# Shaping a helical minibinder against an Abi family protein

The starting design is a 63-residue minibinder with two helices, both lying against an Abi family protein from Gammaproteobacteria.

Target sequence: MNWNDLERLFSPARLGRYSAARAGDTTKAALDYTYNLQLSEAMMPMLNVLEIALRNGIHTRLSALYGREDWWETWVADTNFNWQNKEVAYAKAKLNRRHEPQTPDKIIAELTFGFWSSLFNTQFQHVLWKDLRLVFTRCPKHQRKRHNISSALNQIRDLRNRVFHHEPLLWLTPTLIQQHSVGVMVINWLEPDLAVWLNTQDRLPTKWAEWNITSD

Starting binder: MTEEEERELRDFLKLMFILLNQGKEMISTTRERGGTPSSKMIGEIIYPLRKEYSQYIESVKSR

The two are predicted to dock like this:
């Protein structure tokens, strides 16, 4: 498959960053596109593990806080949670269109990473932070501050969005491997043994090194 | 040392081992492919290690 075929199939707009990065060397640009696909694939274990562990930790803490597994229902009349209420309504609508029951587990599975990260925003500091900080029990006390947690989660949200929207990962600041290390750190704050297990499955460092060799 | 302090040390060591192992894999991959680790790659390996060490030392100082 040559570069002209790639541009025809994937459009000049999507491929423009790759050709520009290589000053029109289309052989190197096509190789970079291939590595971006492989790096996107390699990011999935860290992103998936983090999202599932975070979601389940938040669900546990909010269920305890509100005394019910459908804790989002307590927010329906509270305008402070208007955005979250809309996200839950959207999740419920998706389940309904698929003829699936709206059980707590199914609703949780439909909620986005952005829903979970939003619960750490400043507007919820006095309502949720005291309980949600307990999701990060292994975060050292001097680091376990709402702003620090929220900042890390928002960086991961943005990275996740780039991966799922097929955007370039090769030329980020901070670099992809540096942002990946923030994800590993967050997983360690949730459960260190999970981070150890992820390390046995994580191919991102190897793929990053492989690309760096070819980009020289 | 309290139980909490011992746990914090173990968690720190686990993270340091993970980060070190990832750096080792990056260096090994580079050498297996016939390359030499660049200063950029070395900086990428060292940065998270330095950051986490500094955070642990700050935790010790705050005890």
């Amino acid at each position: 498959m040559n570069w002209n075929d790639l541009e025809r199939l994937f459009s000049p707009a999507r491929l423009g960053r790759y050709s520009a990065a290589r000053a029109g060397d289309t052989t190197k640009a096509a190789l970079d596109y291939t590595y971006n696909l492989q790096l996107s694939e390699a990011m999935m274990p860290m992103l998936n593990v983090l999202e599932i562990a975070l979601r389940n930790g938040i669900h546990t803490r909010l269920s305890a806080l509100y005394g019910r597994e459908d804790w989002w229902e307590t927010w329906v009349a509270d305008t402070n949670f208007n955005w979250q209420n809309k996200e839950v309504a959207y999740a419920k609508a998706k389940l309904n269109r698929r003829h699936e029951p709206q059980t707590p587990d199914k609703i949780i599975a439909e909620l986005t990473f952005g829903f979970w990260s939003s619960l750490f925003n400043t507007q919820f500091q006095h309502v949720l932070w005291k309980d949600l900080r307990l999701v990060f029990t292994r975060c050292p006390k001097h680091q376990r501050k709402r702003h620090n947690i929220s900042s890390a989660l928002n960086q991961i949200r943005d990275l996740r969005n780039r991966v799922f929207h097929h955007e370039p990962l090769l030329w980020l600041t901070p670099t992809l491997i540096q942002q990946h290390s923030v994800g590993v750190m967050v997983i360690n704050w949730l459960e260190p043994d999970l981070a150890v297990w992820l390390n046995t499955q994580d191919r991102l460092p190897t793929k990053w090194a492989e690309w760096n060799i070819t980009s020289d | 040392m309290t139980e909490e302090e011992e746990r914090e040390l173990r968690d720190f060591l686990k993270l340091m081992f993970i980060l070190l192992n990832q750096g080792k894999e990056m260096i090994s991959t580079t050498r297996e492919r016939g390359g030499t680790p660049s200063s950029k790659m070395i900086g990428e390996i060292i940065y998270p290690l330095r950051k986490e060490y500094s955070q642990y030392i700050e935790s010790v100082k705050s005890r």

Helix 1 runs from the target's Arg138, past Met185 and Val196, to Ile213. Helix 2 returns along Trp208 and Ser181 to His142. Throughout, residues numbered up to 63 are the binder's, and higher numbers are the target's.

All structures and outcomes here come from computer prediction, with no laboratory measurement behind them. Each candidate is compared with the parent sequence, the best design up to that point.

## Along the two helices

What does Leu15Val + Glu25Pro do?

Prediction: affinity decreases sharply. Leu15 rests on Met185 and Asn188 in the parent, while Glu25 only grazes the target. The candidate has no reliable modelled placement, so its contacts cannot be read. Proline may disrupt helix 1, and valine may fall short of leucine's partners.

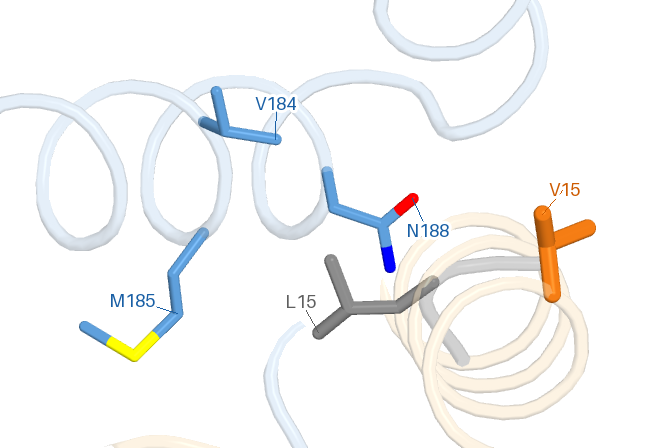
Leu15Val laid onto the parent's pose near Val184, Met185 and Asn188, with the old side chain gray, the new one orange and target residues blue. Each close-up shows one of several predicted models, with close polar atoms joined by dashes; the text goes by what most predictions agree on, which may be fewer bonds.

How does Arg31Leu + Gln55Leu fare?

Prediction: affinity is about unchanged. Position 31 makes no lasting contact with either side chain. Leu55 gives up glutamine's hydrogen bonds to His142 but stays against Gln143, suggesting those bonds matter little.

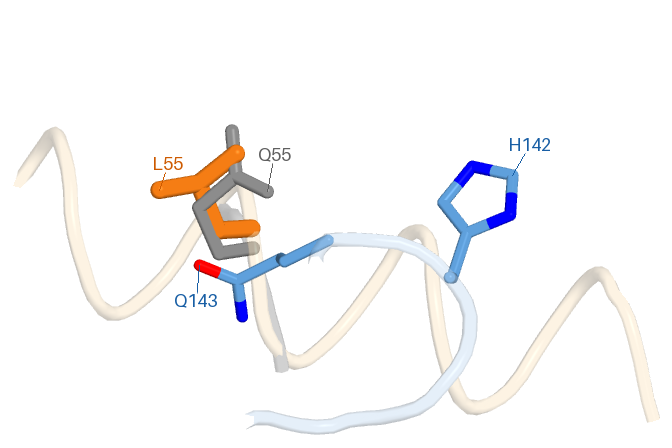
Gln55Leu with the target's His142 and Gln143.

What follows from Arg7Pro + Lys40Arg?

Prediction: the candidate binds worse. Proline removes a like-charge pairing with Arg138, but also the packing there, and it may disturb the helix. Arg40 merely brushes Asn212, to which lysine hydrogen-bonds. Either change could be responsible.

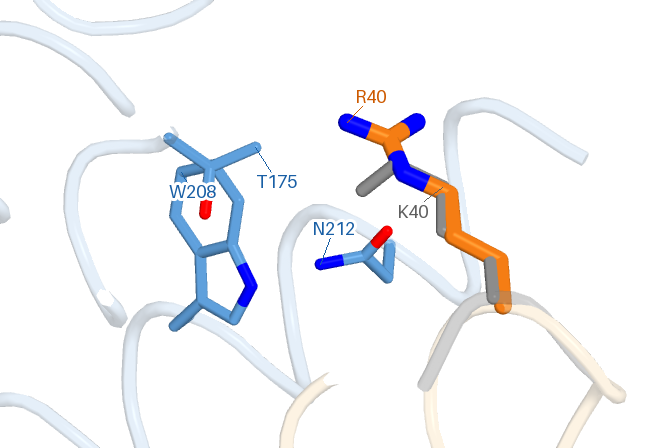
Lys40Arg beside Thr175, Trp208 and Asn212.

What about Gln22Tyr + Glu58Asp?

Prediction: a weaker binder is expected. Tyr22 spreads across His180, Val184 and Pro205, trading a hydrogen bond with Asn199 for one with Asp202, and Asp58 settles against His142. However, Asp11 loses its backbone hydrogen bond to Asn188, and Met26 leaves Ala209. The bulky ring may shift helix 1.

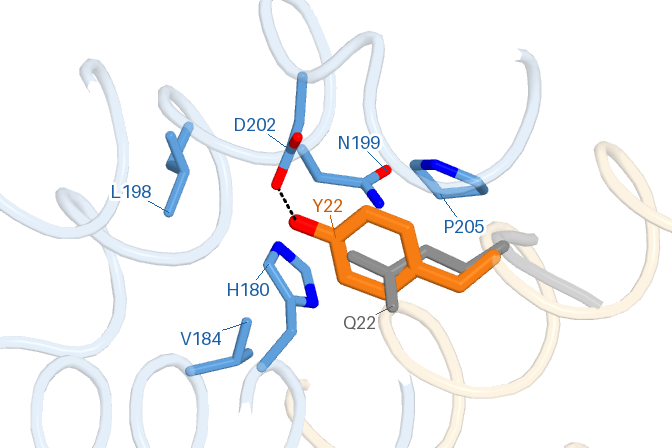
Gln22Tyr among His180, Val184, Asn199, Asp202 and Pro205.

## Helix 1 near Asn188 and helix 2 near His142

How does the target receive Lys14Arg + Leu15Pro?

Prediction: the pair diminishes binding. Lys14 forms a salt bridge with Asp193, whereas Arg14 loses it and approaches the like-charged Arg138. Pro15 keeps leucine's partners but cannot donate a helical backbone hydrogen bond. Nearby, Asp11 lets go of Asn188 and Pro192.

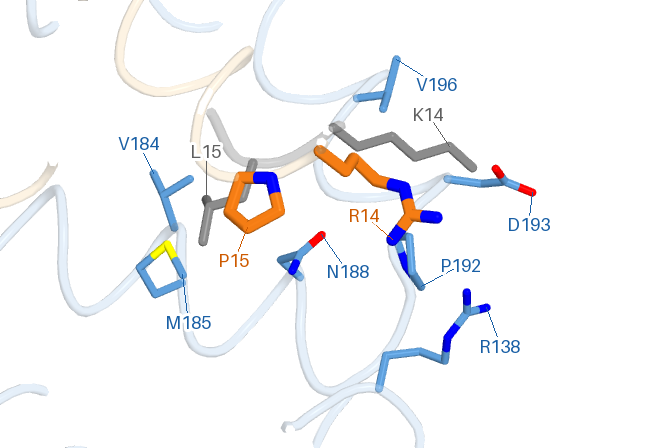
Lys14Arg + Leu15Pro with Arg138, Met185, Asn188 and Asp193.

What is the effect of Leu15Ile + Thr30Val?

Prediction: affinity decreases. Val30 meets Ile213 as threonine does, but Ile15 retains only Asn188, and the Asp11 bond to that residue disappears. Isoleucine branches closer to the backbone than leucine, so shape may matter as much as hydrophobicity.

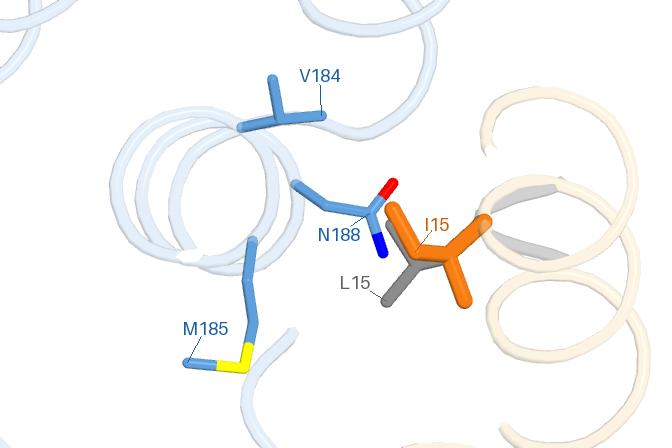
Leu15Ile facing Val184, Met185 and Asn188.

Where does Ile18Val + Ser59Asn lead?

Prediction: affinity increases, and this becomes the parent sequence. The smaller Val18 leaves Ala195 but keeps Val196 and Asn199. Asn59 holds serine's contact with His142, reaches Pro140 and hydrogen-bonds to Gln143. That added bond is a plausible cause, though neither change is tested alone.

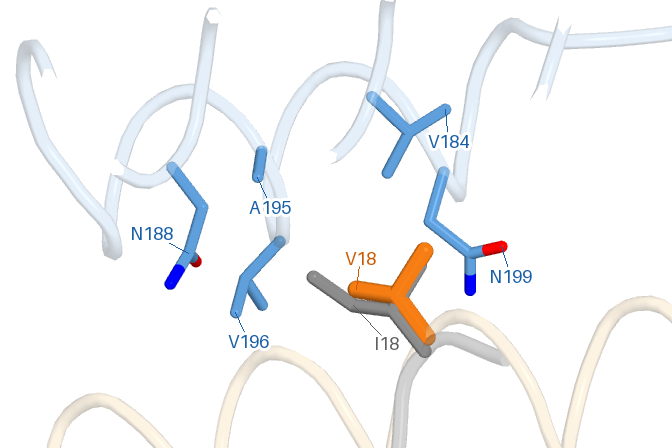
Ile18Val next to Ala195, Val196 and Asn199.

How does Leu15Ser + Asn59Gln compare?

Prediction: a much weaker binder is expected. Leu15 covers Val184, Met185 and Asn188 in this parent, while small, polar serine scarcely reaches Asn188. The longer Gln59 keeps only Pro140, losing the Gln143 hydrogen bond. Both helices thus give up contacts.

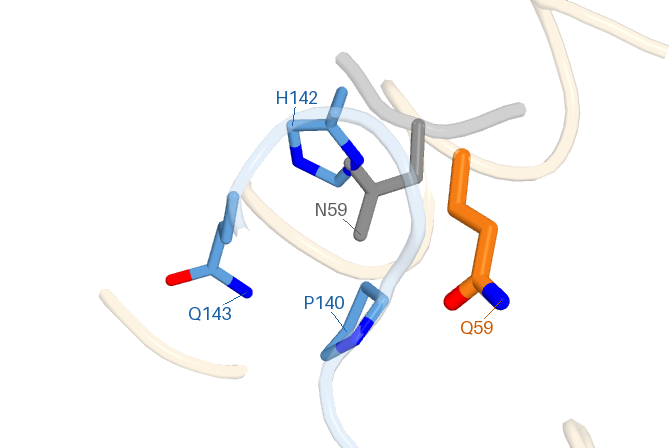
Asn59Gln with Pro140, His142 and Gln143.

## Around Trp208, Glu210 and Gln143

What happens with Leu15Ala + Glu44Tyr?

Prediction: the candidate binds far worse. Alanine suits a helix but is too short to cover leucine's patch. Tyr44 still lies against Ile177 and Trp208, yet lacks glutamate's hydrogen bonds to Thr175 and Trp208. Both losses may contribute.

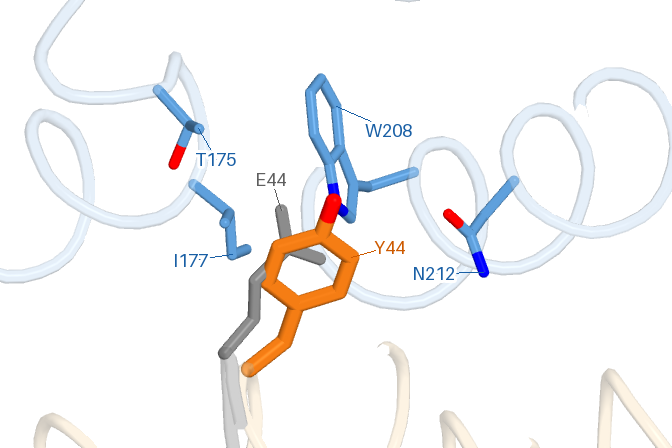
Glu44Tyr near Thr175, Ile177 and Trp208.

What does Thr29Tyr + Asn59Ala bring?

Prediction: these changes diminish binding. Tyr29 extends beyond Thr206 and Ala209 to Ile213 and hydrogen-bonds to Glu210. It appears to displace Arg33, which loses both residues, including its salt bridge. Ala59 meanwhile keeps only His142 and cannot make asparagine's bond to Gln143.

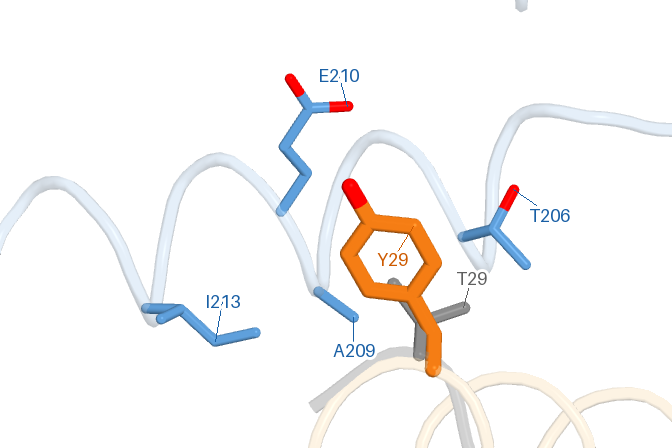
Thr29Tyr with Thr206, Ala209, Glu210 and Ile213.

How does Glu8Asp + Gln55Leu turn out?

Prediction: binding stays much the same. Glu8 only skims Pro140 and Lys141, so the shorter aspartate has little to lose. Leu55 leans on Gln143 as glutamine does, again suggesting a tolerant position.

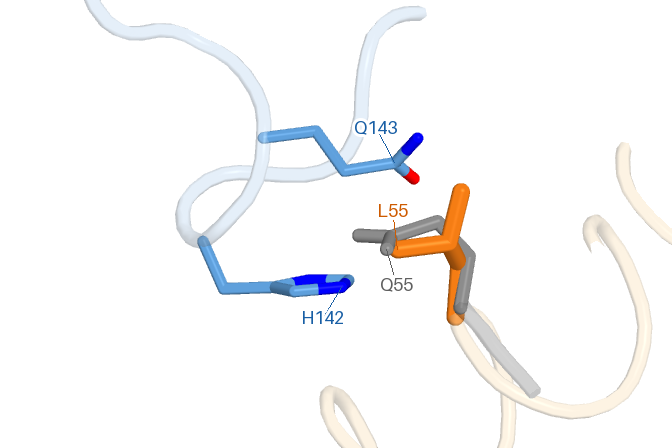
Gln55Leu beside His142 and Gln143.

And Glu6Lys + Arg33Lys?

Prediction: affinity holds roughly level. The charge reversal at position 6 lies clear of the target. Lys33 keeps the packing on Glu210 and Ile213 without arginine's salt bridge, so that bridge seems dispensable while the packing remains.

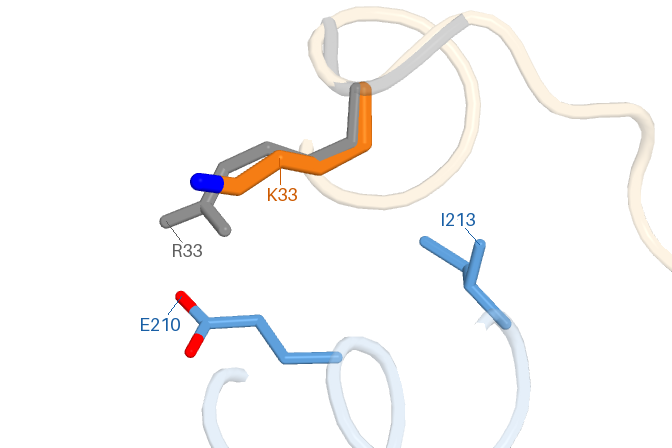
Arg33Lys facing Glu210 and Ile213.

## The surface around Asn199

What comes of Gln22Asn + Arg50Gln?

Prediction: the candidate binds better and becomes the parent sequence. Gln22 has by now lost its starting hydrogen bond to Asn199. The shorter Asn22 restores it while keeping Pro205, and Val18 gains Val184, although Glu4 loses a salt bridge with Lys141. Position 50 stays off the target, making Asn22 the likelier contributor.

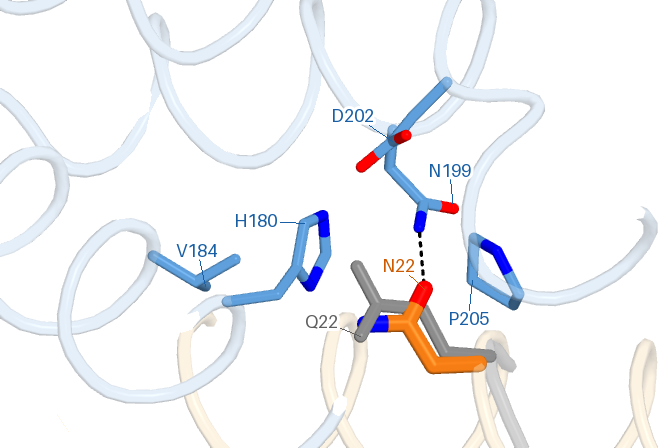
Gln22Asn near Val184, Asn199 and Pro205.

How does Val18Pro + Leu19Gln fare?

Prediction: affinity decreases steeply, and no dependable bound arrangement emerges. In the parent, Val18 nestles among Val184, Ala195, Val196 and Asn199, with Leu19 just reaching Ser181 and Val184. A mid-helix proline and a polar neighbor probably spoil this largely hydrophobic face.

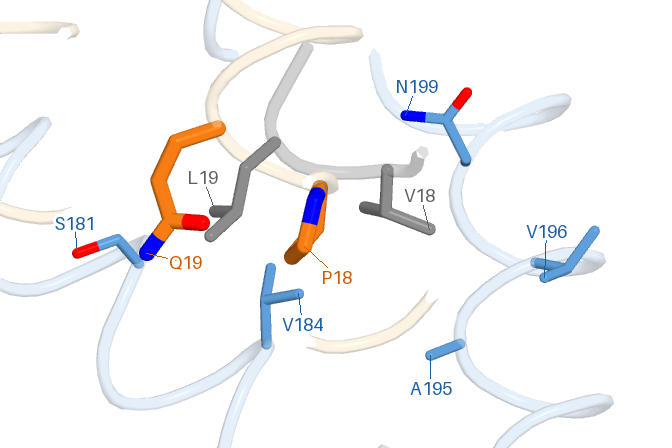
Val18Pro + Leu19Gln laid onto the parent's pose near Ser181, Val184, Ala195, Val196 and Asn199.

What does Val18Glu + Lys40Arg do?

Prediction: the pair greatly diminishes binding. Arg40 preserves the Asn212 hydrogen bond here, which points toward position 18. Glu18 hydrogen-bonds to Asn188 and the Val196 backbone, but Asp11 loses Asn188, and both positions 15 and 18 leave Val184. The new bonds probably cannot repay placing a charge among nonpolar side chains.

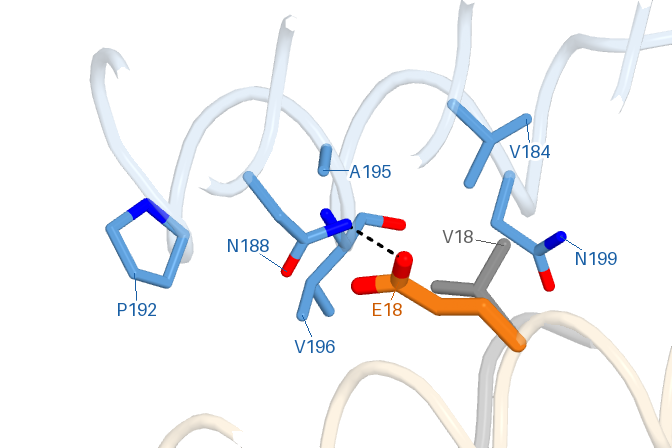
Val18Glu among Val184, Asn188, Ala195, Val196 and Asn199.

What about Glu25Arg + Thr30Ser?

Prediction: affinity is essentially unchanged. Glu25 sits at the fringe of Pro205 and Thr206, whereas Arg25 hydrogen-bonds to the side chain and backbone of Asn199. Ser30 keeps Ile213. The contacts do not explain why the extra bonds bring no gain.

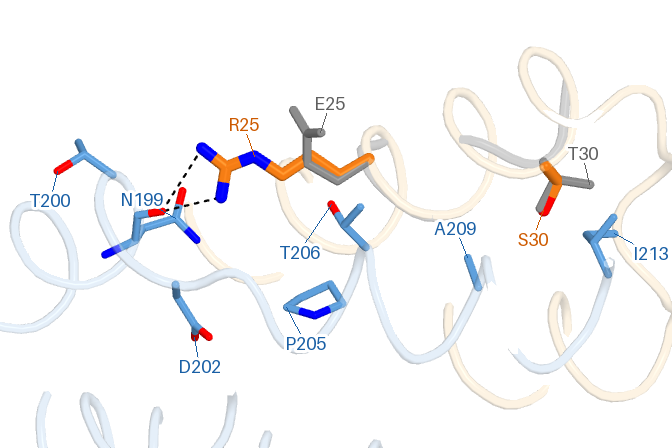
Glu25Arg + Thr30Ser with Asn199, Pro205, Thr206 and Ile213.

## The loop and helix 2

What results from Gly35Arg + Pro48Ile?

Prediction: the changes boost binding and are kept. Gly35, in the loop, has no stable contact, while Arg35 lies against Ile213 and hydrogen-bonds to its backbone. Ile48 extends proline's contact with Ser181 to Ile177 and Gln178, and may also steady helix 2. Their separate contributions are unknown.

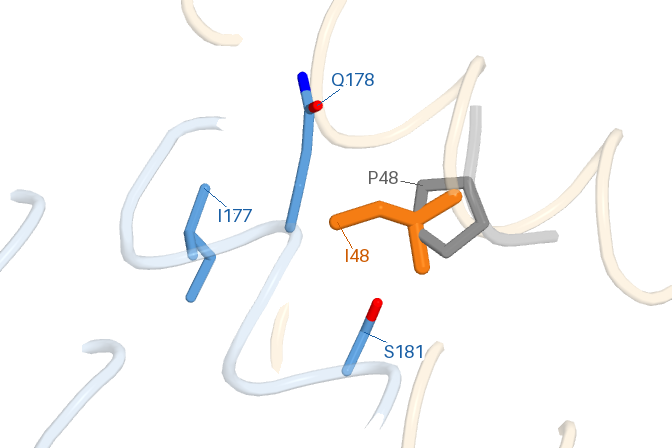
Pro48Ile against Ile177, Gln178 and Ser181.

## The whole interface

The best design carries Ile18Val + Gln22Asn + Gly35Arg + Pro48Ile + Arg50Gln + Ser59Asn. It is predicted to bind far better than the starting design, with a confidently modelled interface.

Final binder: MTEEEERELRDFLKLMFVLLNNGKEMISTTRERGRTPSSKMIGEIIYILQKEYSQYIENVKSR

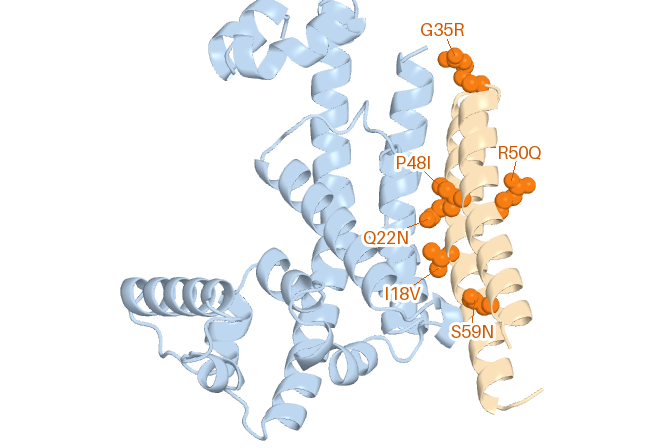
The final complex, with the target pale blue, the binder pale orange and side chains that differ from the start as orange spheres.

The predictions favor a hydrophobic center on helix 1, with leucine at 15 over Val184, Met185 and Asn188, and a compact valine at 18 by Val196. Every candidate replacing Leu15 is predicted to bind worse, though each carries a second change. Met26 and Ile48 add nonpolar contact around Ile177.

Around this center, the models favor polar side chains of suitable length: Asp11 at Arg138 and Asn188, Lys14 at Asp193, Asn22 at Asn199, Glu44 at Thr175 and Trp208, and Asn59 at Gln143. Long basic residues at 33 and 35 suit the edge by Ile213, while positions 6, 8, 31 and 55 appear tolerant.

The predictions argue against proline in helix 1, a negative charge at 18, and tyrosine at 22 or 29, where added contacts come at the expense of existing ones.